Biochemist: The target is a putative LmbE-like protein from Actinomycetota: MMEIVEIPKRALAIYAHPDDPEVSAGGTLARWAQAGSEVWVLVTTLGDKGSDDPATDPRAMANQRREETNEAMQVLGLAGSLHLDYPDGEIEDSIELRELIVRHVRELRPEVILCPDPTALFFGDRYINHRDHRITGLAALDAVAPASANPHYFPQHIAEGLLPHSVSQVLCSGTLAPNAWVDVAATIDLKIAAVGCHASQVGEEALWLPEVIRDRAAAAGAEVGVEFAEAFRRLEIS

The starting nanobody, numbered sequentially, is: EVQLVESGGGLVQAGGSLRLSCVASGIKYGILMMAWYRQPPGNERDWVATIRPASTNYADSVKGRFTVSRDNAKNTLYLQMNSLEPEDTATYYCWDIIHSIWGQGTLVTVSS

Here is the predicted structure of the unmutated complex.
């Protein structure tokens, strides 16, 4: 094993679309929750464009995906989810997005943050990483360093009693350069169930889902001699 | 090892009711996500219903007539079938979505 990620007291997973936290880190989040961690999820967009059927109402899609997320949070045993409600595909790397993320970081005071690796622009020769993943990852990193710990960033938070907070580690998922692994054999069934809660995305039959999740976790696990793992790029923030 | 055993099939008159059971063994977290399928004679397997931790969904052809439920104390999935029609004649299978395992099936025959 390259690096052992210690179980934090509090964690915040910051992701773009409904289902992203479960797909990216569901085994890890469930494992930490079972060990007593207070784990929160922050989703930046509604996921309201998650159907290619032109007859689908985006507001109805957003409502359905919110309910699916609530169910998935219960399966993983997480403290809950927070939502910034940007329309899918429309977030900007802006001071406003950064302010909202820093606000929640100061409120929740996580030791560890998880987010998409914003340096992953594409995967292989066929898949462009969604802009919302990259923007969310960038905003999460900027919220950790320099902003959340420095009282001169968003000083209005201080007046509201949201004091500066130093995050100890960042785990970037979807990375092309992993250096940390979490053994998820005990919780991989919960990850599959949580991803499966997103029926609007995986369908009612979802026959492919367990094999895909296990195969990816097994490939990561092989790197460090365990059956199933989730891989991250770990940043230690001093 | 996960195993599924269905029971409760049989011959029933049109308009009648049956309750199917699927007993799961070897599961760690209880019944999290399972489905019922059916295979009419000479046809492919069709989706009937899915149960999730806090929701259930049904094929249009069975809505209002069939109800899926579970008892996690017994690790048992149920399918209550009411107002049966001859078109409901099939071998019914339970499917454990998490582990990708099928049961052996139980035959339901609805006579007119």
């Amino acid at each position: 094993m390259m690096e052992i990620v210690e179980i934090p007291k509090r964690a915040l997973a910051i992701y773009a679309h409904p289902d992203d936290p479960e797909v990216s880190a569901g085994g890890t989040l469930a494992r930490w929750a079972q060990a007593g961690s207070e784990v929160w999820v922050l989703v930046t967009t509604l996921g309201d464009k998650g159907s290619d059927d032109p007859a689908t109402d985006p507001r109805a899609m957003a409502n359905q995906r919110r309910e699916e997320t609530n169910e998935a949070m219960q399966v993983l045993g997480l403290a809950g989810s927070l939502h910034l409600d940007y329309p899918d595909g429309e977030i900007e790397d802006s001071i406003e997005l950064r302010e909202l993320i820093v606000r929640h970081v100061r409120e929740l005071r996580p030791e560890v943050i998880l987010c998409p690796d914003p340096t992953a622009l594409f995967f292989g020769d066929r898949y462009i990483n969604h802009r919302d993943h990259r923007i969310t990852g960038l905003a999460a990193l900027d919220a950790v360093a320099p902003a959340s710990a420095n009282p001169h960033y968003f000083p209005q938070h201080i007046a509201e009693g949201l004091l500066p907070h130093s995050v100890s580690q960042v785990l970037c998922s979807g990375t092309l350069a992993p250096n940390a692994w979490v053994d998820v054999a005990a919780t991989i069934d919960l990850k599959i169930a949580a991803v499966g809660c997103h029926a609007s995305q995986v369908g009612e039959e979802a026959l492919w889902l367990p094999e895909v999740i296990r195969d990816r976790a097994a490939a990561a696990g092989a790197e460090v001699g365990v059956e199933f793992a989730e891989a991250f790029r770990r940043l230690e923030i001093s | 090892e996960v195993q599924l055993v269905e029971s409760g099939g049989g011959l029933v008159q049109a308009g009648g009711s049956l309750r199917l059971s699927c007993v799961a063994s070897g599961i760690k977290y209880g019944i999290l996500m399972m489905a019922w399928y059916r295979q009419p004679p000479g046809n492919e397997r069709d989706w009937v219903a899915t149960i999730r931790p806090a929701s259930t969904n049904y094929a249009d052809s069975v809505k209002g007539r069939f109800t899926v439920s579970r008892d996690n104390a017994k690790n048992t999935l149920y399918l209550q079938m009411n107002s049966l029609e001859p078109e409901d004649t099939a071998t019914y299978y339970c499917w454990d979505i998490i582990h990708s395992i099928w049961g052996q099936g139980t035959l339901v025959t609805v006579s007119s």

Structural biologist: Every structure and binding outcome here is predicted rather than measured.

Biochemist: Would the nanobody mutant Leu32Ile + Pro53Tyr + His99Lys bind better or worse than the starting template?

Structural biologist: About the same, by prediction, so the template stays. Tyr53 gains a backbone hydrogen bond to target Glu71, but Ile32 only grazes target Ala193, where leucine packs. Lys99 trades histidine's hydrogen bond to target Asp189 for a salt bridge, yet sits near the target's positive Arg214. Gains and losses may cancel.

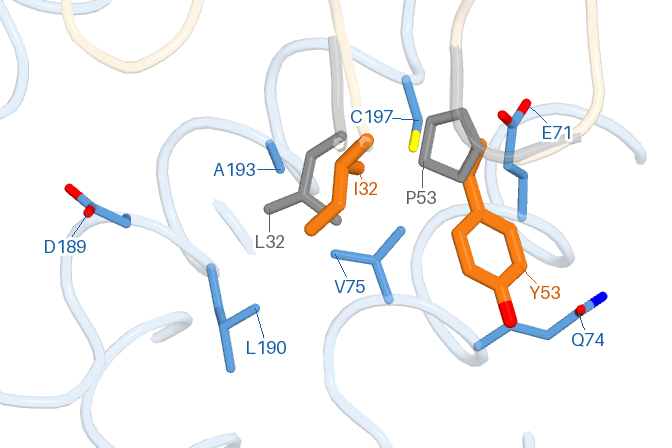
Pro53Tyr and Leu32Ile near target Glu71, Val75 and Ala193, with old side chains gray, new ones orange and target residues blue. Dashes in these pictures mark polar contacts in a single prediction; the text goes by what most predictions agree on, which may be fewer bonds.

Biochemist: Is Tyr29His predicted to strengthen or weaken binding?

Structural biologist: To weaken it. In CDR1, Tyr29 packs against target Asp189 and Leu190 and hydrogen-bonds to Gln34 and the Ala186 backbone. The smaller histidine keeps only the Leu190 contact, and neighboring Lys28 loses its own bond to target Ala186.

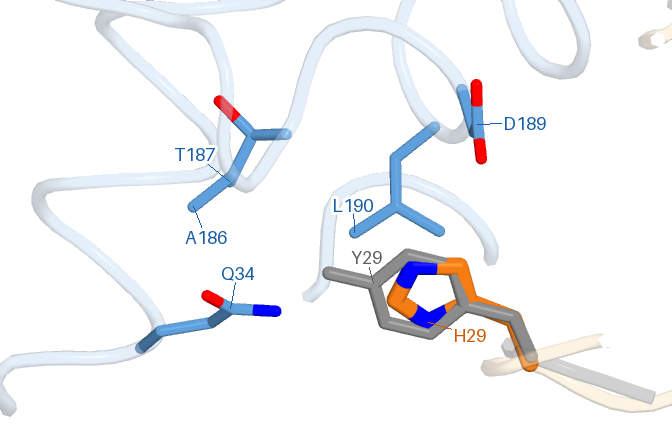
Tyr29His with target Gln34, Asp189 and Leu190.

Biochemist: Is Tyr29Ile a weaker or stronger partner?

Structural biologist: Weaker, the prediction suggests. Isoleucine still packs on target Asp189 and Leu190, but tyrosine's hydrogen bonds go, along with binder Lys28's bond and binder Arg52's salt bridge to target Glu204. Hydrophobicity alone seems insufficient here.

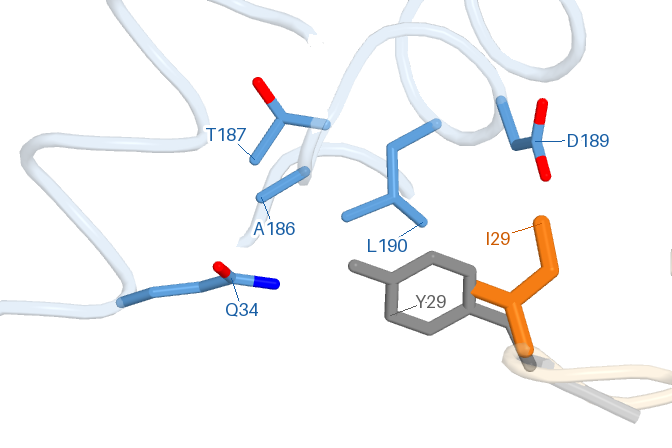
Tyr29Ile with target Ala186, Asp189 and Leu190.

Biochemist: Would Tyr29Asp bind better or worse?

Structural biologist: Worse, as modelled. Aspartate retains only the packing on target Leu190 and puts a negative charge beside target Asp189, which probably repels it.

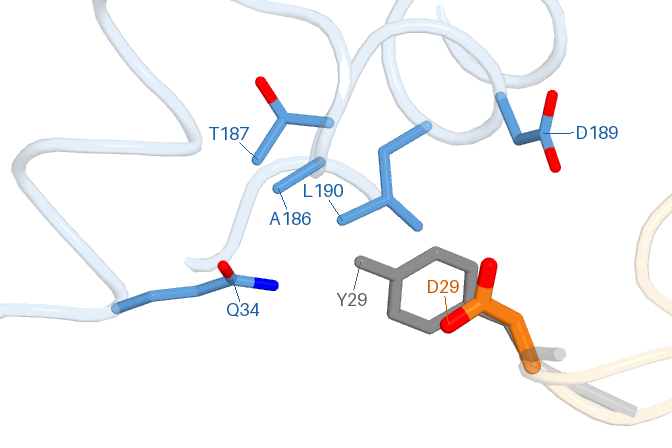
Tyr29Asp beside target Asp189 and Leu190.

Biochemist: Should Ser100Phe, in CDR3, strengthen or weaken binding?

Structural biologist: It is predicted to weaken it. Serine merely brushes target Pro210, and phenylalanine merely brushes Leu207. The ring finds little to pack against, but the contacts don't really explain the drop.

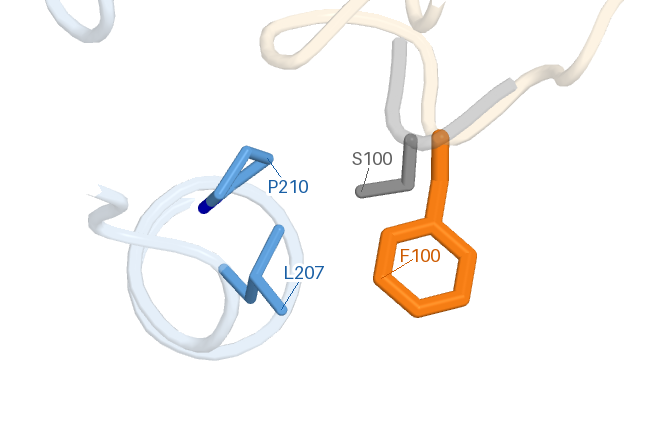
Ser100Phe near target Leu207 and Pro210.

Biochemist: Does Ile98Gln make a weaker or stronger partner?

Structural biologist: A weaker one, by computation. Ile98 lies against target Asp189, Ile192 and Ala193. Glutamine keeps the backbone bond to target Arg214 and adds a bond to Asp189's backbone, but packs only on Ile192. CDR2 also loses contacts with target Glu71 and Glu204. This patch probably prefers a nonpolar side chain.

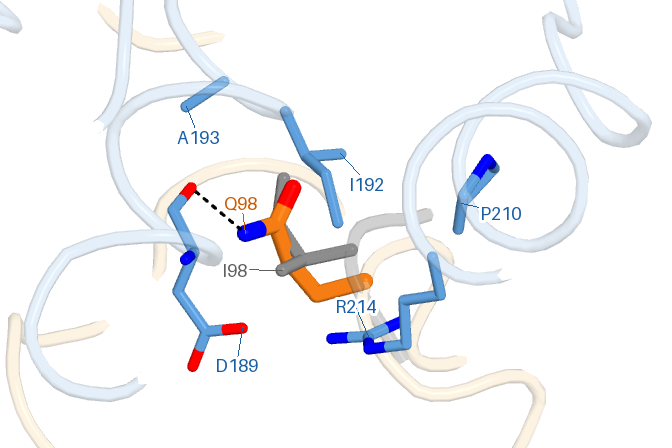
Ile98Gln with target Asp189, Ile192, Ala193 and Arg214.

Biochemist: Would Lys28Arg + Leu32Phe + Arg52Gly bind better or worse?

Structural biologist: Far worse, in the prediction, and the nanobody docks differently. Arg28 leaves target Ala186 for a salt bridge with Glu67, and Phe32 moves from target Ala193 to Leu82. Gly52 has none of arginine's contacts around target Glu204. This mutant alone can't tell us which change is responsible.

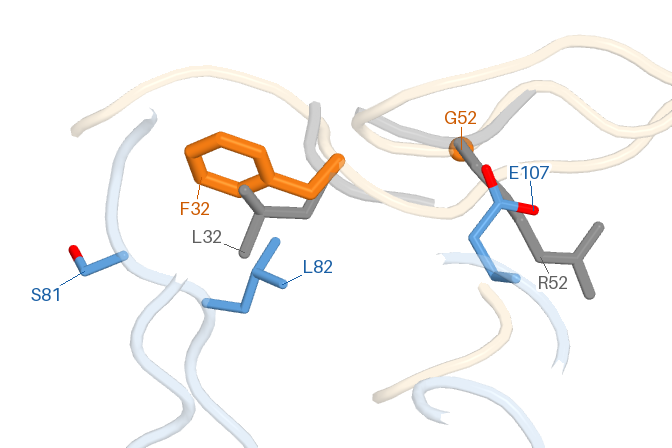
Arg52Gly and Leu32Phe near target Ser81, Leu82 and Glu107, with the old binder laid onto the new pose.

Biochemist: Is Arg52Ser expected to strengthen or weaken binding?

Structural biologist: To weaken it greatly, with no reliable docking predicted. From CDR2, Arg52 hydrogen-bonds to the backbone of target Gly196 and Gly203, packs on Ala199 and pairs with Glu204. Serine has neither that reach nor that charge, so I infer that the arginine is an anchor.

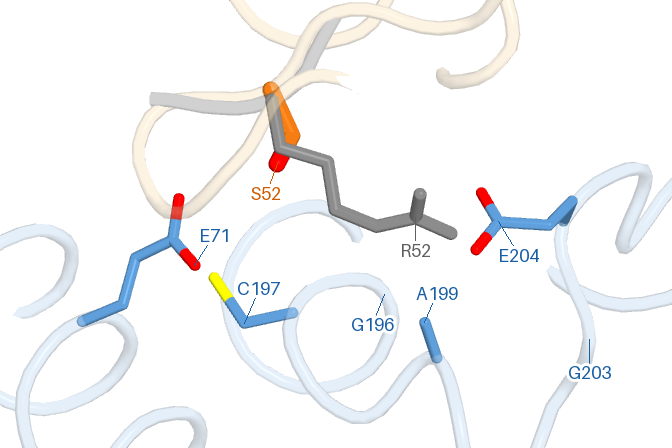
Arg52Ser laid onto the earlier design's pose, with target Gly196, Gly203 and Glu204.

Biochemist: Is Leu32Phe by itself a weaker or stronger partner?

Structural biologist: Much weaker, as predicted. The ring keeps leucine's contact with target Ala193 and adds Leu190, but binder Lys28 and Tyr29 lose their bonds to target Ala186 and Gln34, respectively. The extra bulk may push CDR1 out of place.

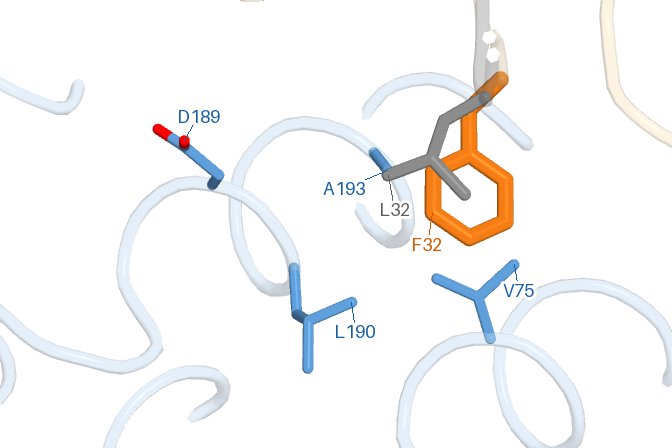
Leu32Phe with target Leu190 and Ala193.

Biochemist: Would Ile98Tyr bind better or worse?

Structural biologist: Far worse, by prediction; no dependable complex emerges. Tyrosine may be too large and polar for isoleucine's place against target Ile192 and Ala193.

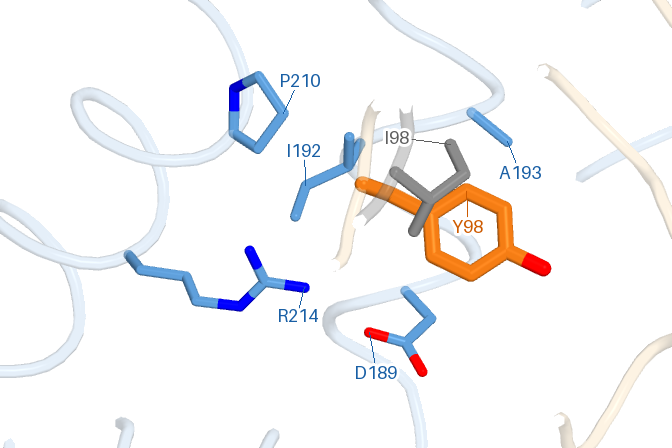
Ile98Tyr near target Ile192, Ala193 and Arg214.

Biochemist: Should Tyr29Phe strengthen or weaken binding?

Structural biologist: Neither; predicted binding stays about level, and the template stands. Phenylalanine gives up the hydrogen bonds to target Gln34 and Ala186 but still packs on Asp189 and Leu190. Since histidine, isoleucine and aspartate all fare worse, the six-membered aromatic ring seems to matter more than the hydroxyl.

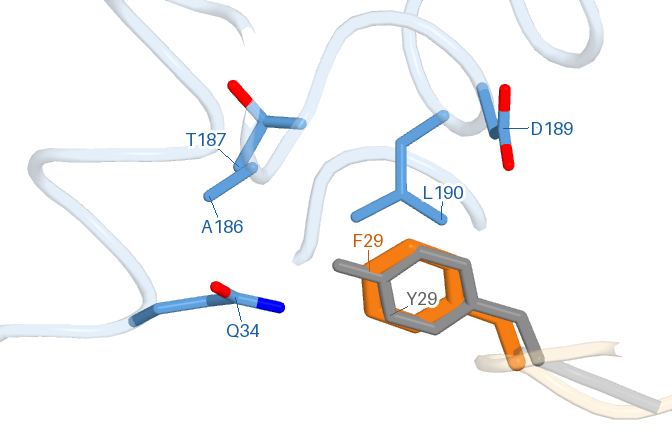
Tyr29Phe with target Gln34, Asp189 and Leu190.

Biochemist: Is Lys28Arg alone a weaker or stronger partner?

Structural biologist: Apparently neither, in the model. Both positive side chains hydrogen-bond to the target's Ala186 backbone, so the template keeps its lysine.

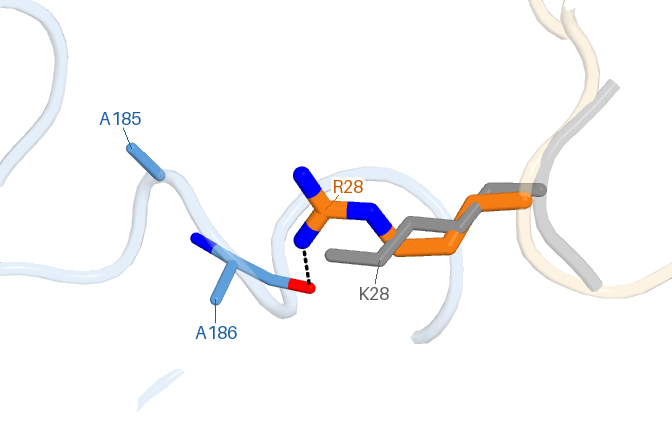
Lys28Arg beside target Ala185 and Ala186.

Biochemist: Would Pro53Ile bind better or worse?

Structural biologist: Better, by prediction, and it becomes the template. Proline packs on target Glu71, Val75 and Cys197. Isoleucine keeps the Val75 contact and, having the amide hydrogen proline lacks, makes a backbone bond to Glu71. Binder Ser55 gains one too, although Arg52 lets go of target Ala199 and Gly203. CDR2 probably settles better against Glu71.

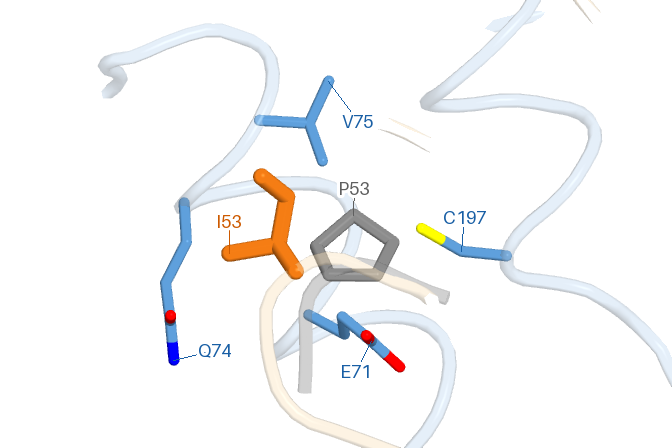
Pro53Ile with target Glu71, Val75 and Cys197.

Biochemist: On that template, is Met33Leu predicted to strengthen or weaken binding?

Structural biologist: To strengthen it, so this change is carried forward too. Methionine packs on target Ala193 and Gly196, whereas leucine only skims those and Ile192, and binder Leu32 loses a contact with target Leu190. The contacts don't account for the gain.

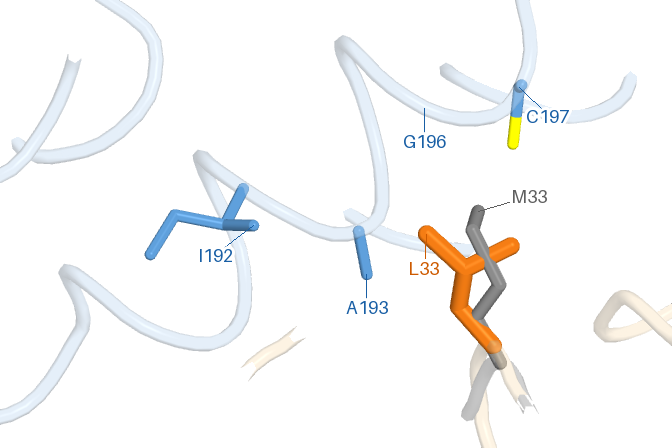
Met33Leu near target Ile192, Ala193 and Gly196.

Biochemist: Is Lys28Pro + Ile53Tyr + Ala54His a weaker or stronger partner?

Structural biologist: Neither, the prediction suggests, so the template is unchanged. Tyr53 adds packing on target Gln74, and His54 hydrogen-bonds to it, both keeping their backbone bonds to Glu71. But Pro28 lacks lysine's bond to target Ala186, and binder Asn57 loses one to target Glu204. These effects may offset each other.

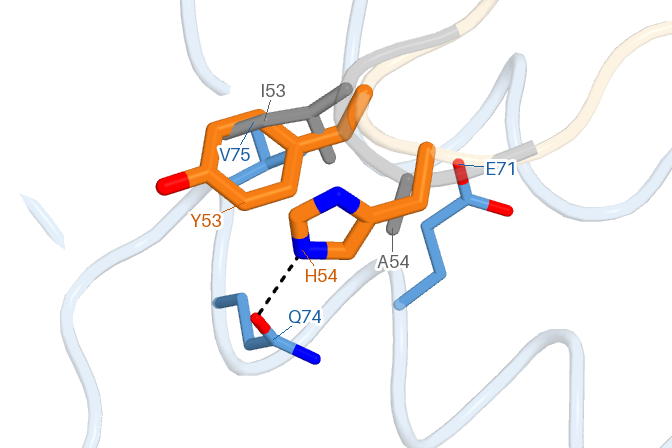
Ile53Tyr and Ala54His with target Glu71, Gln74 and Val75.

Biochemist: Would Ile53Lys + Ala54Ser + Asn57Arg bind better or worse?

Structural biologist: Better, as computed, making it the new template. Lys53 extends the packing to target Gln74, Ser54 adds a side-chain hydrogen bond to target Glu71, and Arg57 replaces asparagine's hydrogen bond to target Glu204 with a salt bridge. Binder Arg52 regains target Ala199 and Gly203. Positive charges and hydrogen-bond donors plausibly suit this acidic surface, though no single change can take the credit.

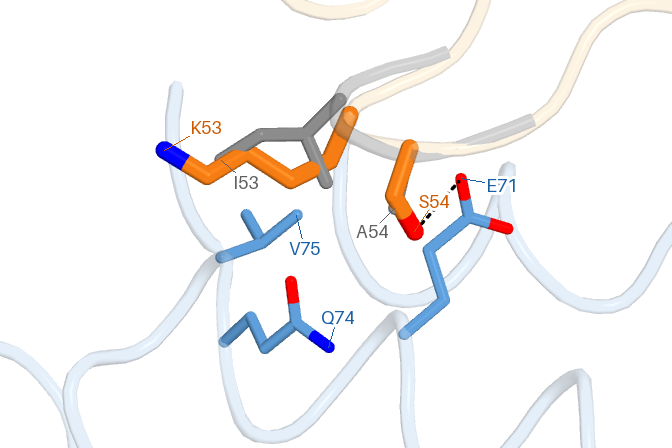
Ile53Lys and Ala54Ser with target Glu71, Gln74 and Val75.

Biochemist: Is Trp95Pro expected to strengthen or weaken binding?

Structural biologist: To weaken it sharply; the prediction finds no convincing way to dock. Trp95, at the base of CDR3, packs on target Leu207. Proline removes that broad ring and may also distort the nanobody's backbone.

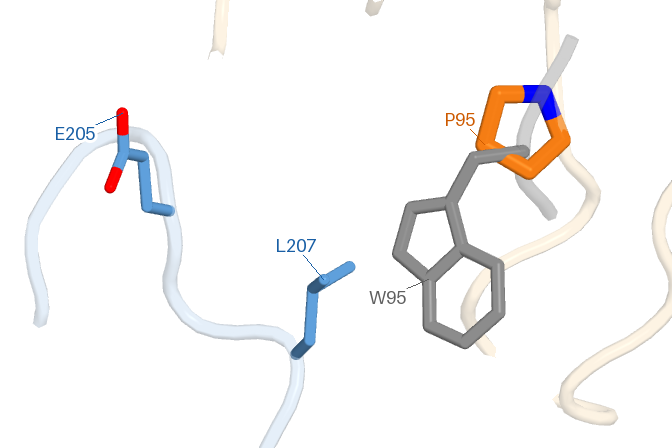
Trp95Pro near target Glu205 and Leu207.

Biochemist: Which design is best overall?

Structural biologist: The one carrying Met33Leu + Pro53Lys + Ala54Ser + Asn57Arg, predicted to bind far better than the start, with a confidently modelled interface: EVQLVESGGGLVQAGGSLRLSCVASGIKYGILLMAWYRQPPGNERDWVATIRKSSTRYADSVKGRFTVSRDNAKNTLYLQMNSLEPEDTATYYCWDIIHSIWGQGTLVTVSS

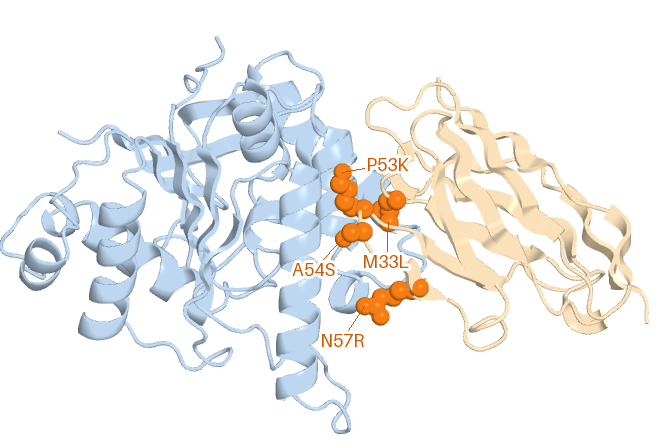
The whole final complex, with the target pale blue, the binder pale orange and side chains that differ from the start as orange spheres.

Biochemist: What does this target want from a binder?

Structural biologist: The predictions favor a polar, positive CDR2. Binder Arg52 and Arg57 pair with target Glu204, while positions 53 to 55 offer backbone hydrogen bonds to target Glu71, with serines at 54 and 55 adding side-chain bonds. Framework Tyr37 and Trp47 pack against the target's acidic Glu204 and Glu205 loop.

Elsewhere they favor well-fitted nonpolar side chains: tyrosine or phenylalanine at 29 against target Asp189 and Leu190, leucine at 32 and 33, isoleucine at 98 against target Ile192 and Ala193, and tryptophan at 95 on target Leu207. Position 28 accepts lysine or arginine.

They argue against shortening Arg52, proline at 53 or 95, bulky aromatics at 32, 98 or 100, glutamine at 98, and a negative charge facing target Asp189.